Target, an archaeal protease: MKVAILLDNYVEEVEFLYPYYRLKEEGFEVVSLAHREGEYRGKNGMVLRAERSLGKDDHLNFDAVFIPGGYAPDHLRRHREMVDFIRSMNSSGKVIAAVCHGPWLLASAEIISGKRVTSFHSIRDDLVHAGAIYTGNTVEVDGNIITGTDPSALPPMMREMIRILKRNP

Starting minibinder: MNYANLSESEQLELFLLMLLEMYRDLRKAYDGEEDEEKRKYFKRKMKYVKEILEDFGVYVDDN

The site spans a helical face of the target around Y18 and Y21, a strand carrying M46 to R49, and a patch from D150 to R159. The binder meets it with an N-terminal loop and two helices. All structures and binding effects here come from computational prediction, not laboratory measurement. Each variant is compared with the incumbent, the best design so far.

## Variant 1

Q: Is I to V at position 52 predicted to be better, worse or a tie?

A: Worse. I52, in the binder's second helix, rests against target Y18. With the shorter valine, the model cannot place the binder reliably, suggesting that isoleucine's extra carbon matters.

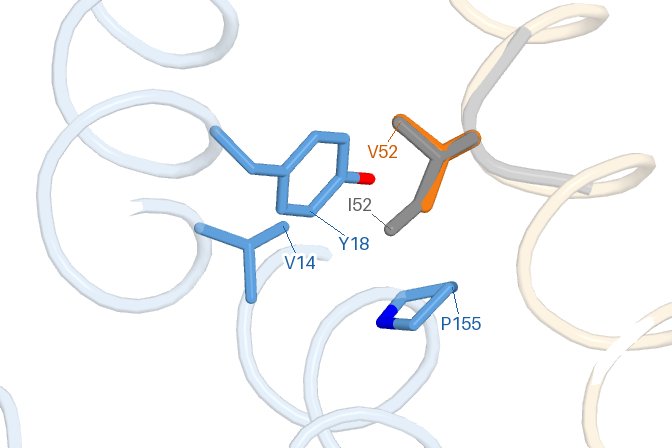
I to V at position 52 near target V14, Y18 and P155, with the old side chain gray, the new orange and target residues blue. These views use one predicted model apiece and draw its polar contacts as dashes; only those that persist from model to model count as bonds in the text.

## Variant 2

Q: Is Y to V at position 3 predicted to strengthen binding?

A: No, it appears comparable. This loop residue keeps target M46 and L48 but loses L17 and a hydrogen bond to Y21. New backbone hydrogen bonds from binder M1 and V3 to target V47 may compensate.

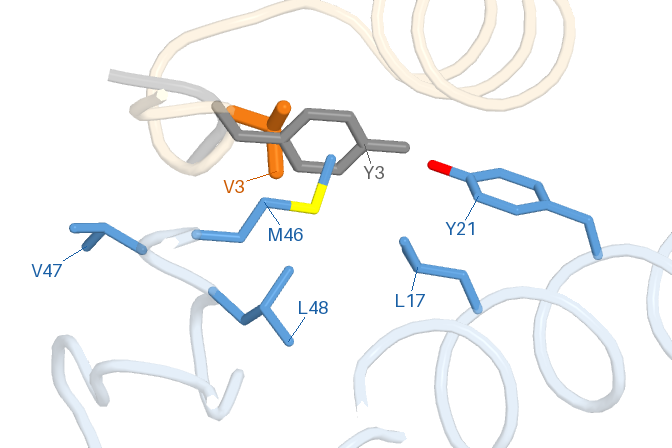
Y to V at position 3, with target L17, Y21 and M46 to L48.

## Variant 3

Q: Would E to M at position 51 make a stronger or weaker candidate?

A: Weaker, the model suggests. Methionine still touches target P155 from the second helix, but being neutral it cannot keep glutamate's salt bridge with R159.

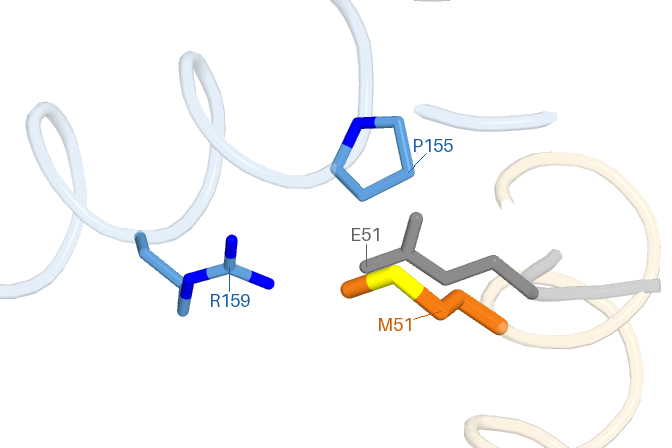
E to M at position 51, beside target P155 and R159.

## Variant 4

Q: Better, worse or tie: what is predicted for D to L at position 55?

A: Much worse, with no dependable placement of the binder. D55, in the second helix, lies against target Y18 and hydrogen-bonds to it. Leucine's side chain cannot form that bond, a likely cause.

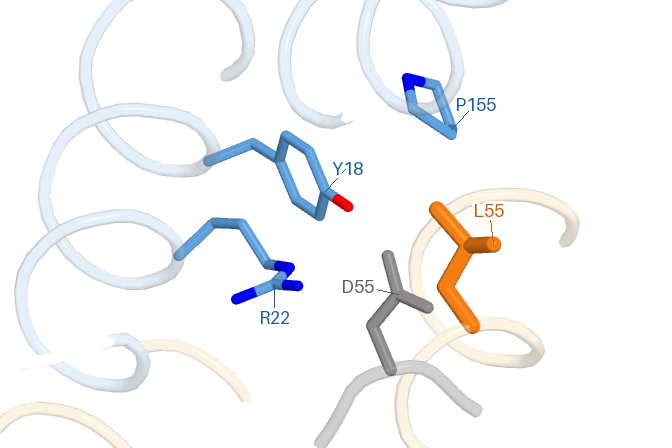
D to L at position 55, with target Y18, R22 and P155.

## Variant 5

Q: Is R to N at position 44 expected to bind more strongly?

A: No, it appears comparable. Asparagine gives up the second helix's salt bridge with target D150 and finds no lasting replacement, so that bridge seems dispensable.

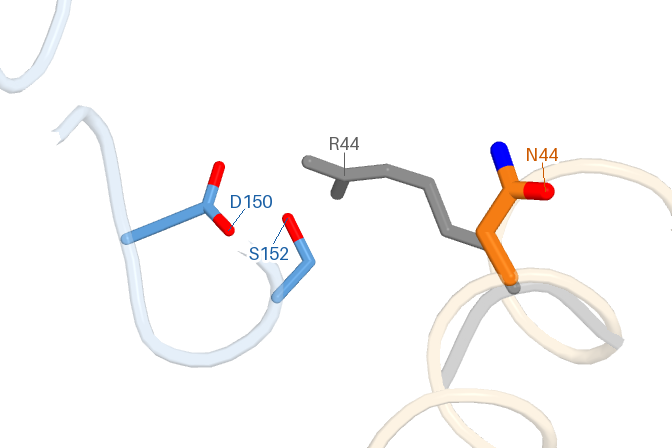
R to N at position 44, near target D150 and S152.

## Variant 6

Q: Would R to E at position 44 be stronger or weaker in prediction?

A: Neither; it seems equivalent. The bridge to target D150 again disappears, and even a reversed charge is tolerated, perhaps because glutamate can turn toward solvent.

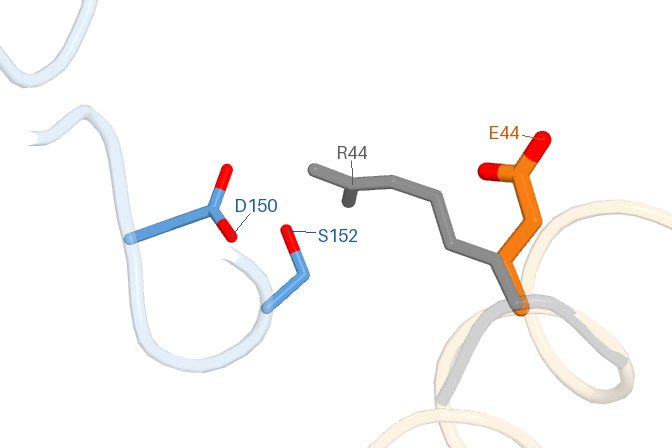
R to E at position 44, near target D150 and S152.

## Variant 7

Q: Does E to I at position 51 model as better, worse or a tie?

A: Much worse, and the binder's placement becomes uncertain. Glutamate touches target P155 and pairs with R159. Isoleucine lacks the charge, and its branching near the backbone may suit this helix poorly.

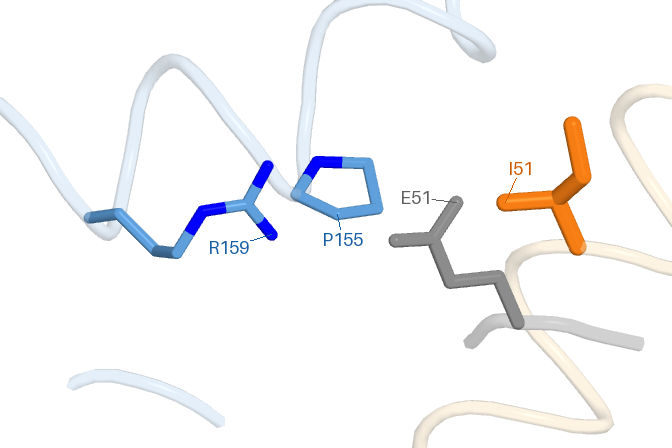
E to I at position 51, beside target P155 and R159.

## Variant 8

Q: Is D to E at position 61 predicted to tighten binding?

A: No, it appears comparable. The charge is conserved, and neither residue in this C-terminal loop consistently reaches the target.

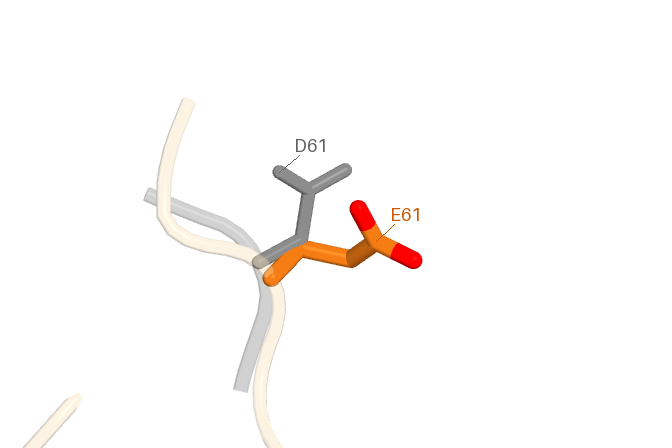
D to E at position 61, with no target residue close enough to draw.

## Variant 9

Q: Would Y to L at position 3 make a stronger or weaker candidate?

A: Much stronger in prediction, and it becomes the incumbent. Leucine drops the hydrogen bond to target Y21 but keeps L17, M46 and L48. Binder M1 and L3 gain backbone hydrogen bonds with target V47, while binder A4 gains contact with E39 and a backbone hydrogen bond to R49.

Valine also pairs with that strand, yet only ties. Leucine may succeed by letting the loop settle there while filling more of the hydrophobic patch.

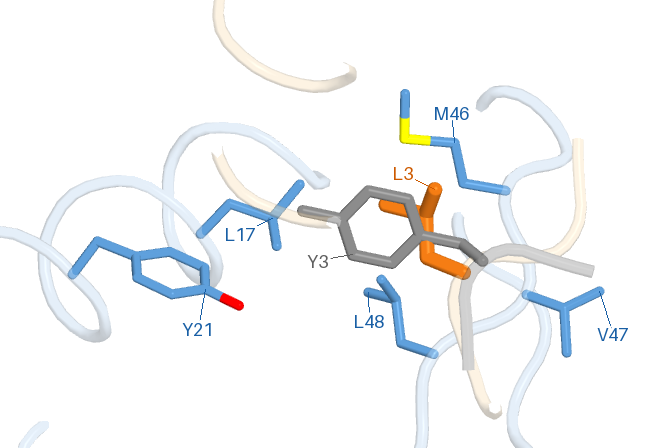
Y to L at position 3, with target L17, Y21 and M46 to L48.

## Variant 10

Q: Is A to Q at position 4 predicted to be better, worse or a tie?

A: Much worse. Binder A4 nestles against target E39 and R49 and shares a backbone hydrogen bond with V47. Glutamine leaves no reliable bound arrangement, possibly because it crowds this spot.

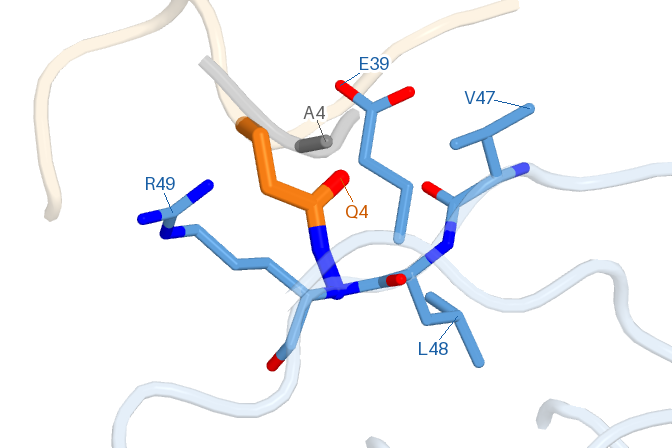
A to Q at position 4, with target E39 and V47 to R49.

## Variant 11

Q: Is E to D at position 8 predicted to bind more strongly?

A: Yes, and it joins L3 in the incumbent. In the first helix, aspartate keeps the salt bridge to target K24, though other packing there is lost, and trades a backbone hydrogen bond to Y21 for packing against it. Binder Q11 also reaches target L17. The shorter side chain no longer sits close to the target's E51, which may relieve repulsion.

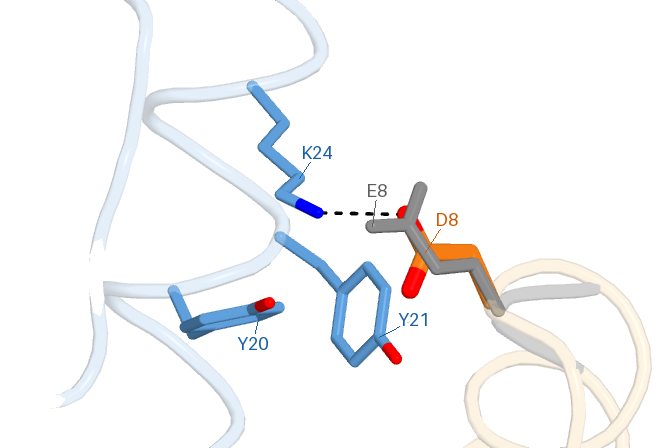
E to D at position 8, beside target Y20, Y21 and K24.

## Variant 12

Q: Would L to V at position 20 be a stronger or weaker candidate?

A: Neither; the predictions are equivalent. This first-helix position stays off the interface, and binder D55 loses its contact with target R22 at no evident cost.

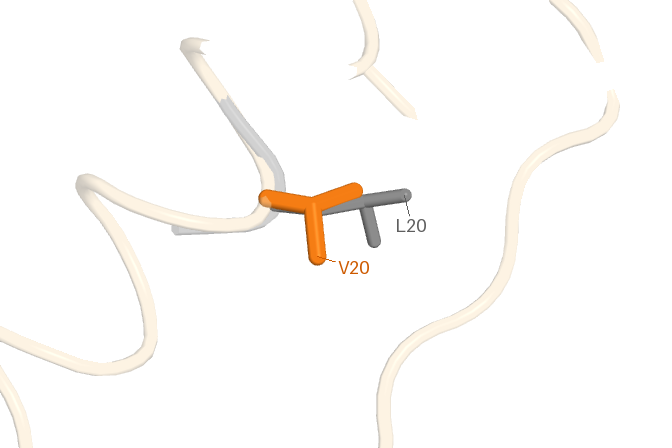
L to V at position 20, with no target residue near enough to show.

## Variant 13

Q: Better, worse or tie: how does R to K at position 44 model?

A: A tie. Lysine preserves the salt bridge to target D150 and touches S152 instead of hydrogen-bonding to it, another sign of a permissive position.

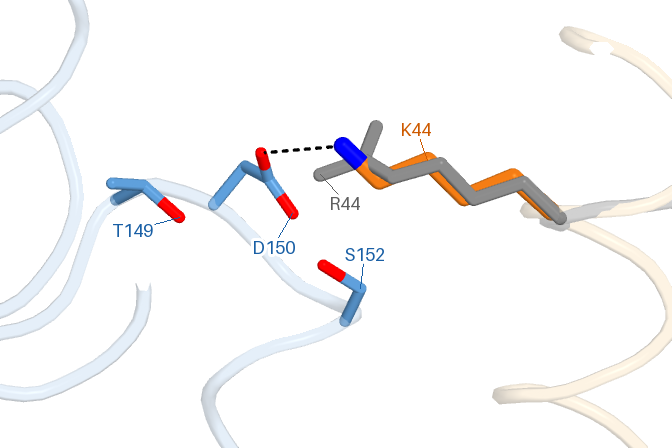
R to K at position 44, near target T149, D150 and S152.

## Variant 14

Q: Is L to V at position 14 expected to improve binding?

A: No, it appears comparable. Neither side chain makes a lasting target contact from this spot in the first helix.

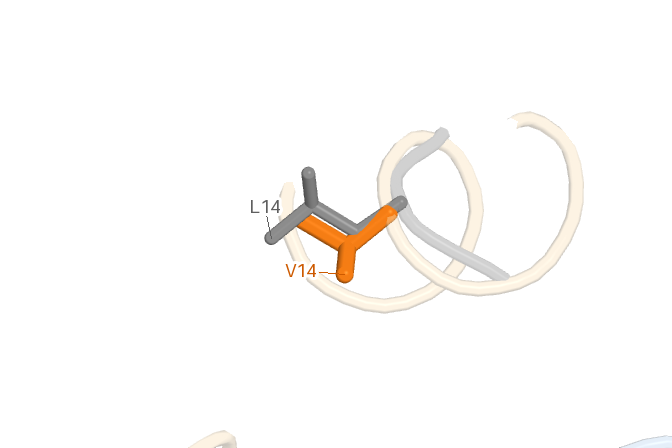
L to V at position 14, with no target residue in drawing range.

## Variant 15

Q: Would A to G at position 4 be stronger or weaker in prediction?

A: Weaker. Glycine keeps the backbone hydrogen bond with target V47 but loses packing against E39, V47 and R49. Binder N2 gains a hydrogen bond to E39, apparently too little to offset the missing methyl group and a potentially floppier loop.

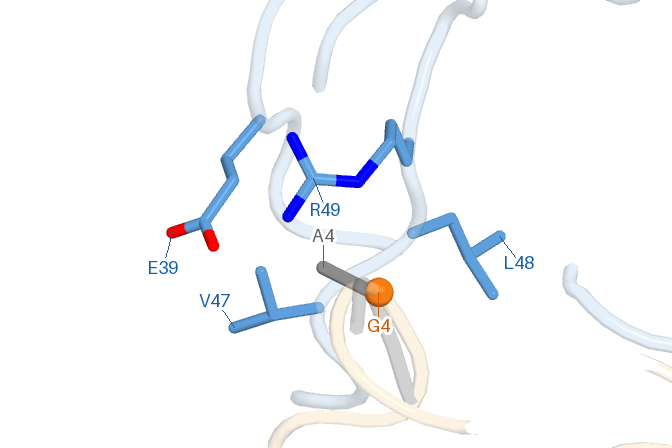
A to G at position 4, with target E39 and V47 to R49.

## Variant 16

Q: Is I to T at position 52 predicted to be better, worse or a tie?

A: Much worse. Threonine still touches target Y18, but binder E51 loses its salt bridge with R159. Like valine, threonine is smaller than isoleucine, so this position probably needs hydrophobic bulk to seat the helix.

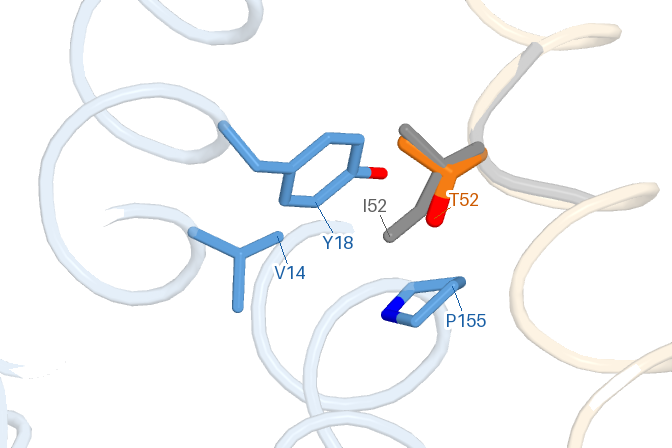
I to T at position 52, near target V14, Y18 and P155.

## Variant 17

Q: With L3 and D8 in place, is E to I at position 51 predicted to strengthen binding?

A: No, it appears weaker. This time isoleucine is placed against target P155, but the R159 bridge is gone, and binder D55 loses target R22. The missing charge is the likely common thread at this position.

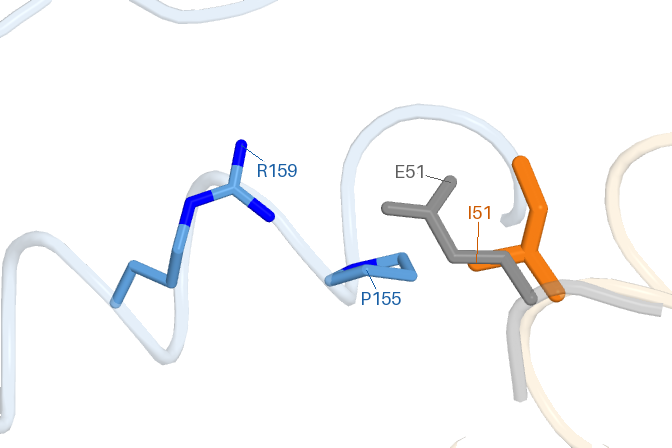
E to I at position 51, with target P155 and R159.

## Variant 18

Q: Would L to I at position 3 make a stronger or weaker candidate?

A: Neither; it models as equivalent, so leucine stays. Isoleucine keeps target V47 and L48 and adds L17 and M46, which the incumbent's L3 no longer touches. Binder N2 and A4 gain contacts with target E39 and L48 respectively, while binder Q11 loses L17. The added contacts bring no clear benefit.

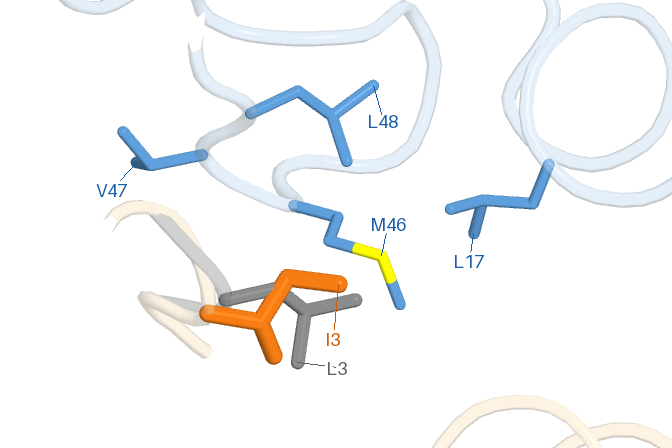
L to I at position 3, with target L17 and M46 to L48.

## What the target wants

The best design carries Y to L at position 3 and E to D at position 8. It is predicted to bind far better than the start, with a confidently modelled interface.

Final sequence: MNLANLSDSEQLELFLLMLLEMYRDLRKAYDGEEDEEKRKYFKRKMKYVKEILEDFGVYVDDN

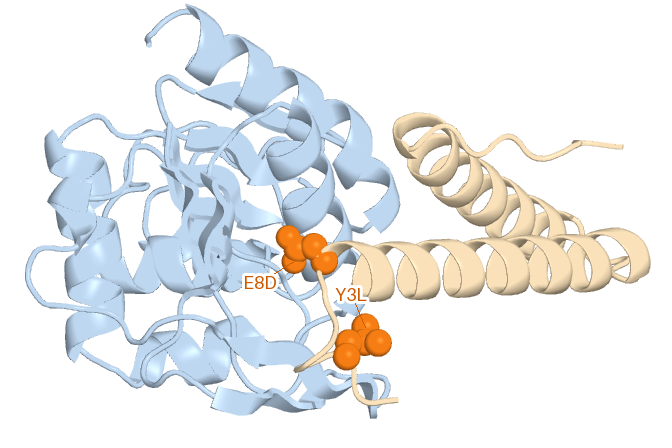
The final complex, target pale blue and binder pale orange, with side chains that differ from the start as orange spheres.

The predictions favor a binder loop paired with the target strand at V47, with leucine or isoleucine at position 3 and alanine at 4. In the first helix, they favor aspartate at 8, facing target K24. In the second, they favor glutamate at 51 for target R159, with isoleucine at 52 and a hydrogen-bonding aspartate at 55 for Y18.

Binder Q11, L12, F15, M18, Y48 and F56 also line the interface, though no variant tests them. Positions 14, 20, 44 and 61 tolerate the substitutions tried. The predictions argue against enlarging or removing the side chain at 4, shrinking it at 52, or making 51 or 55 hydrophobic.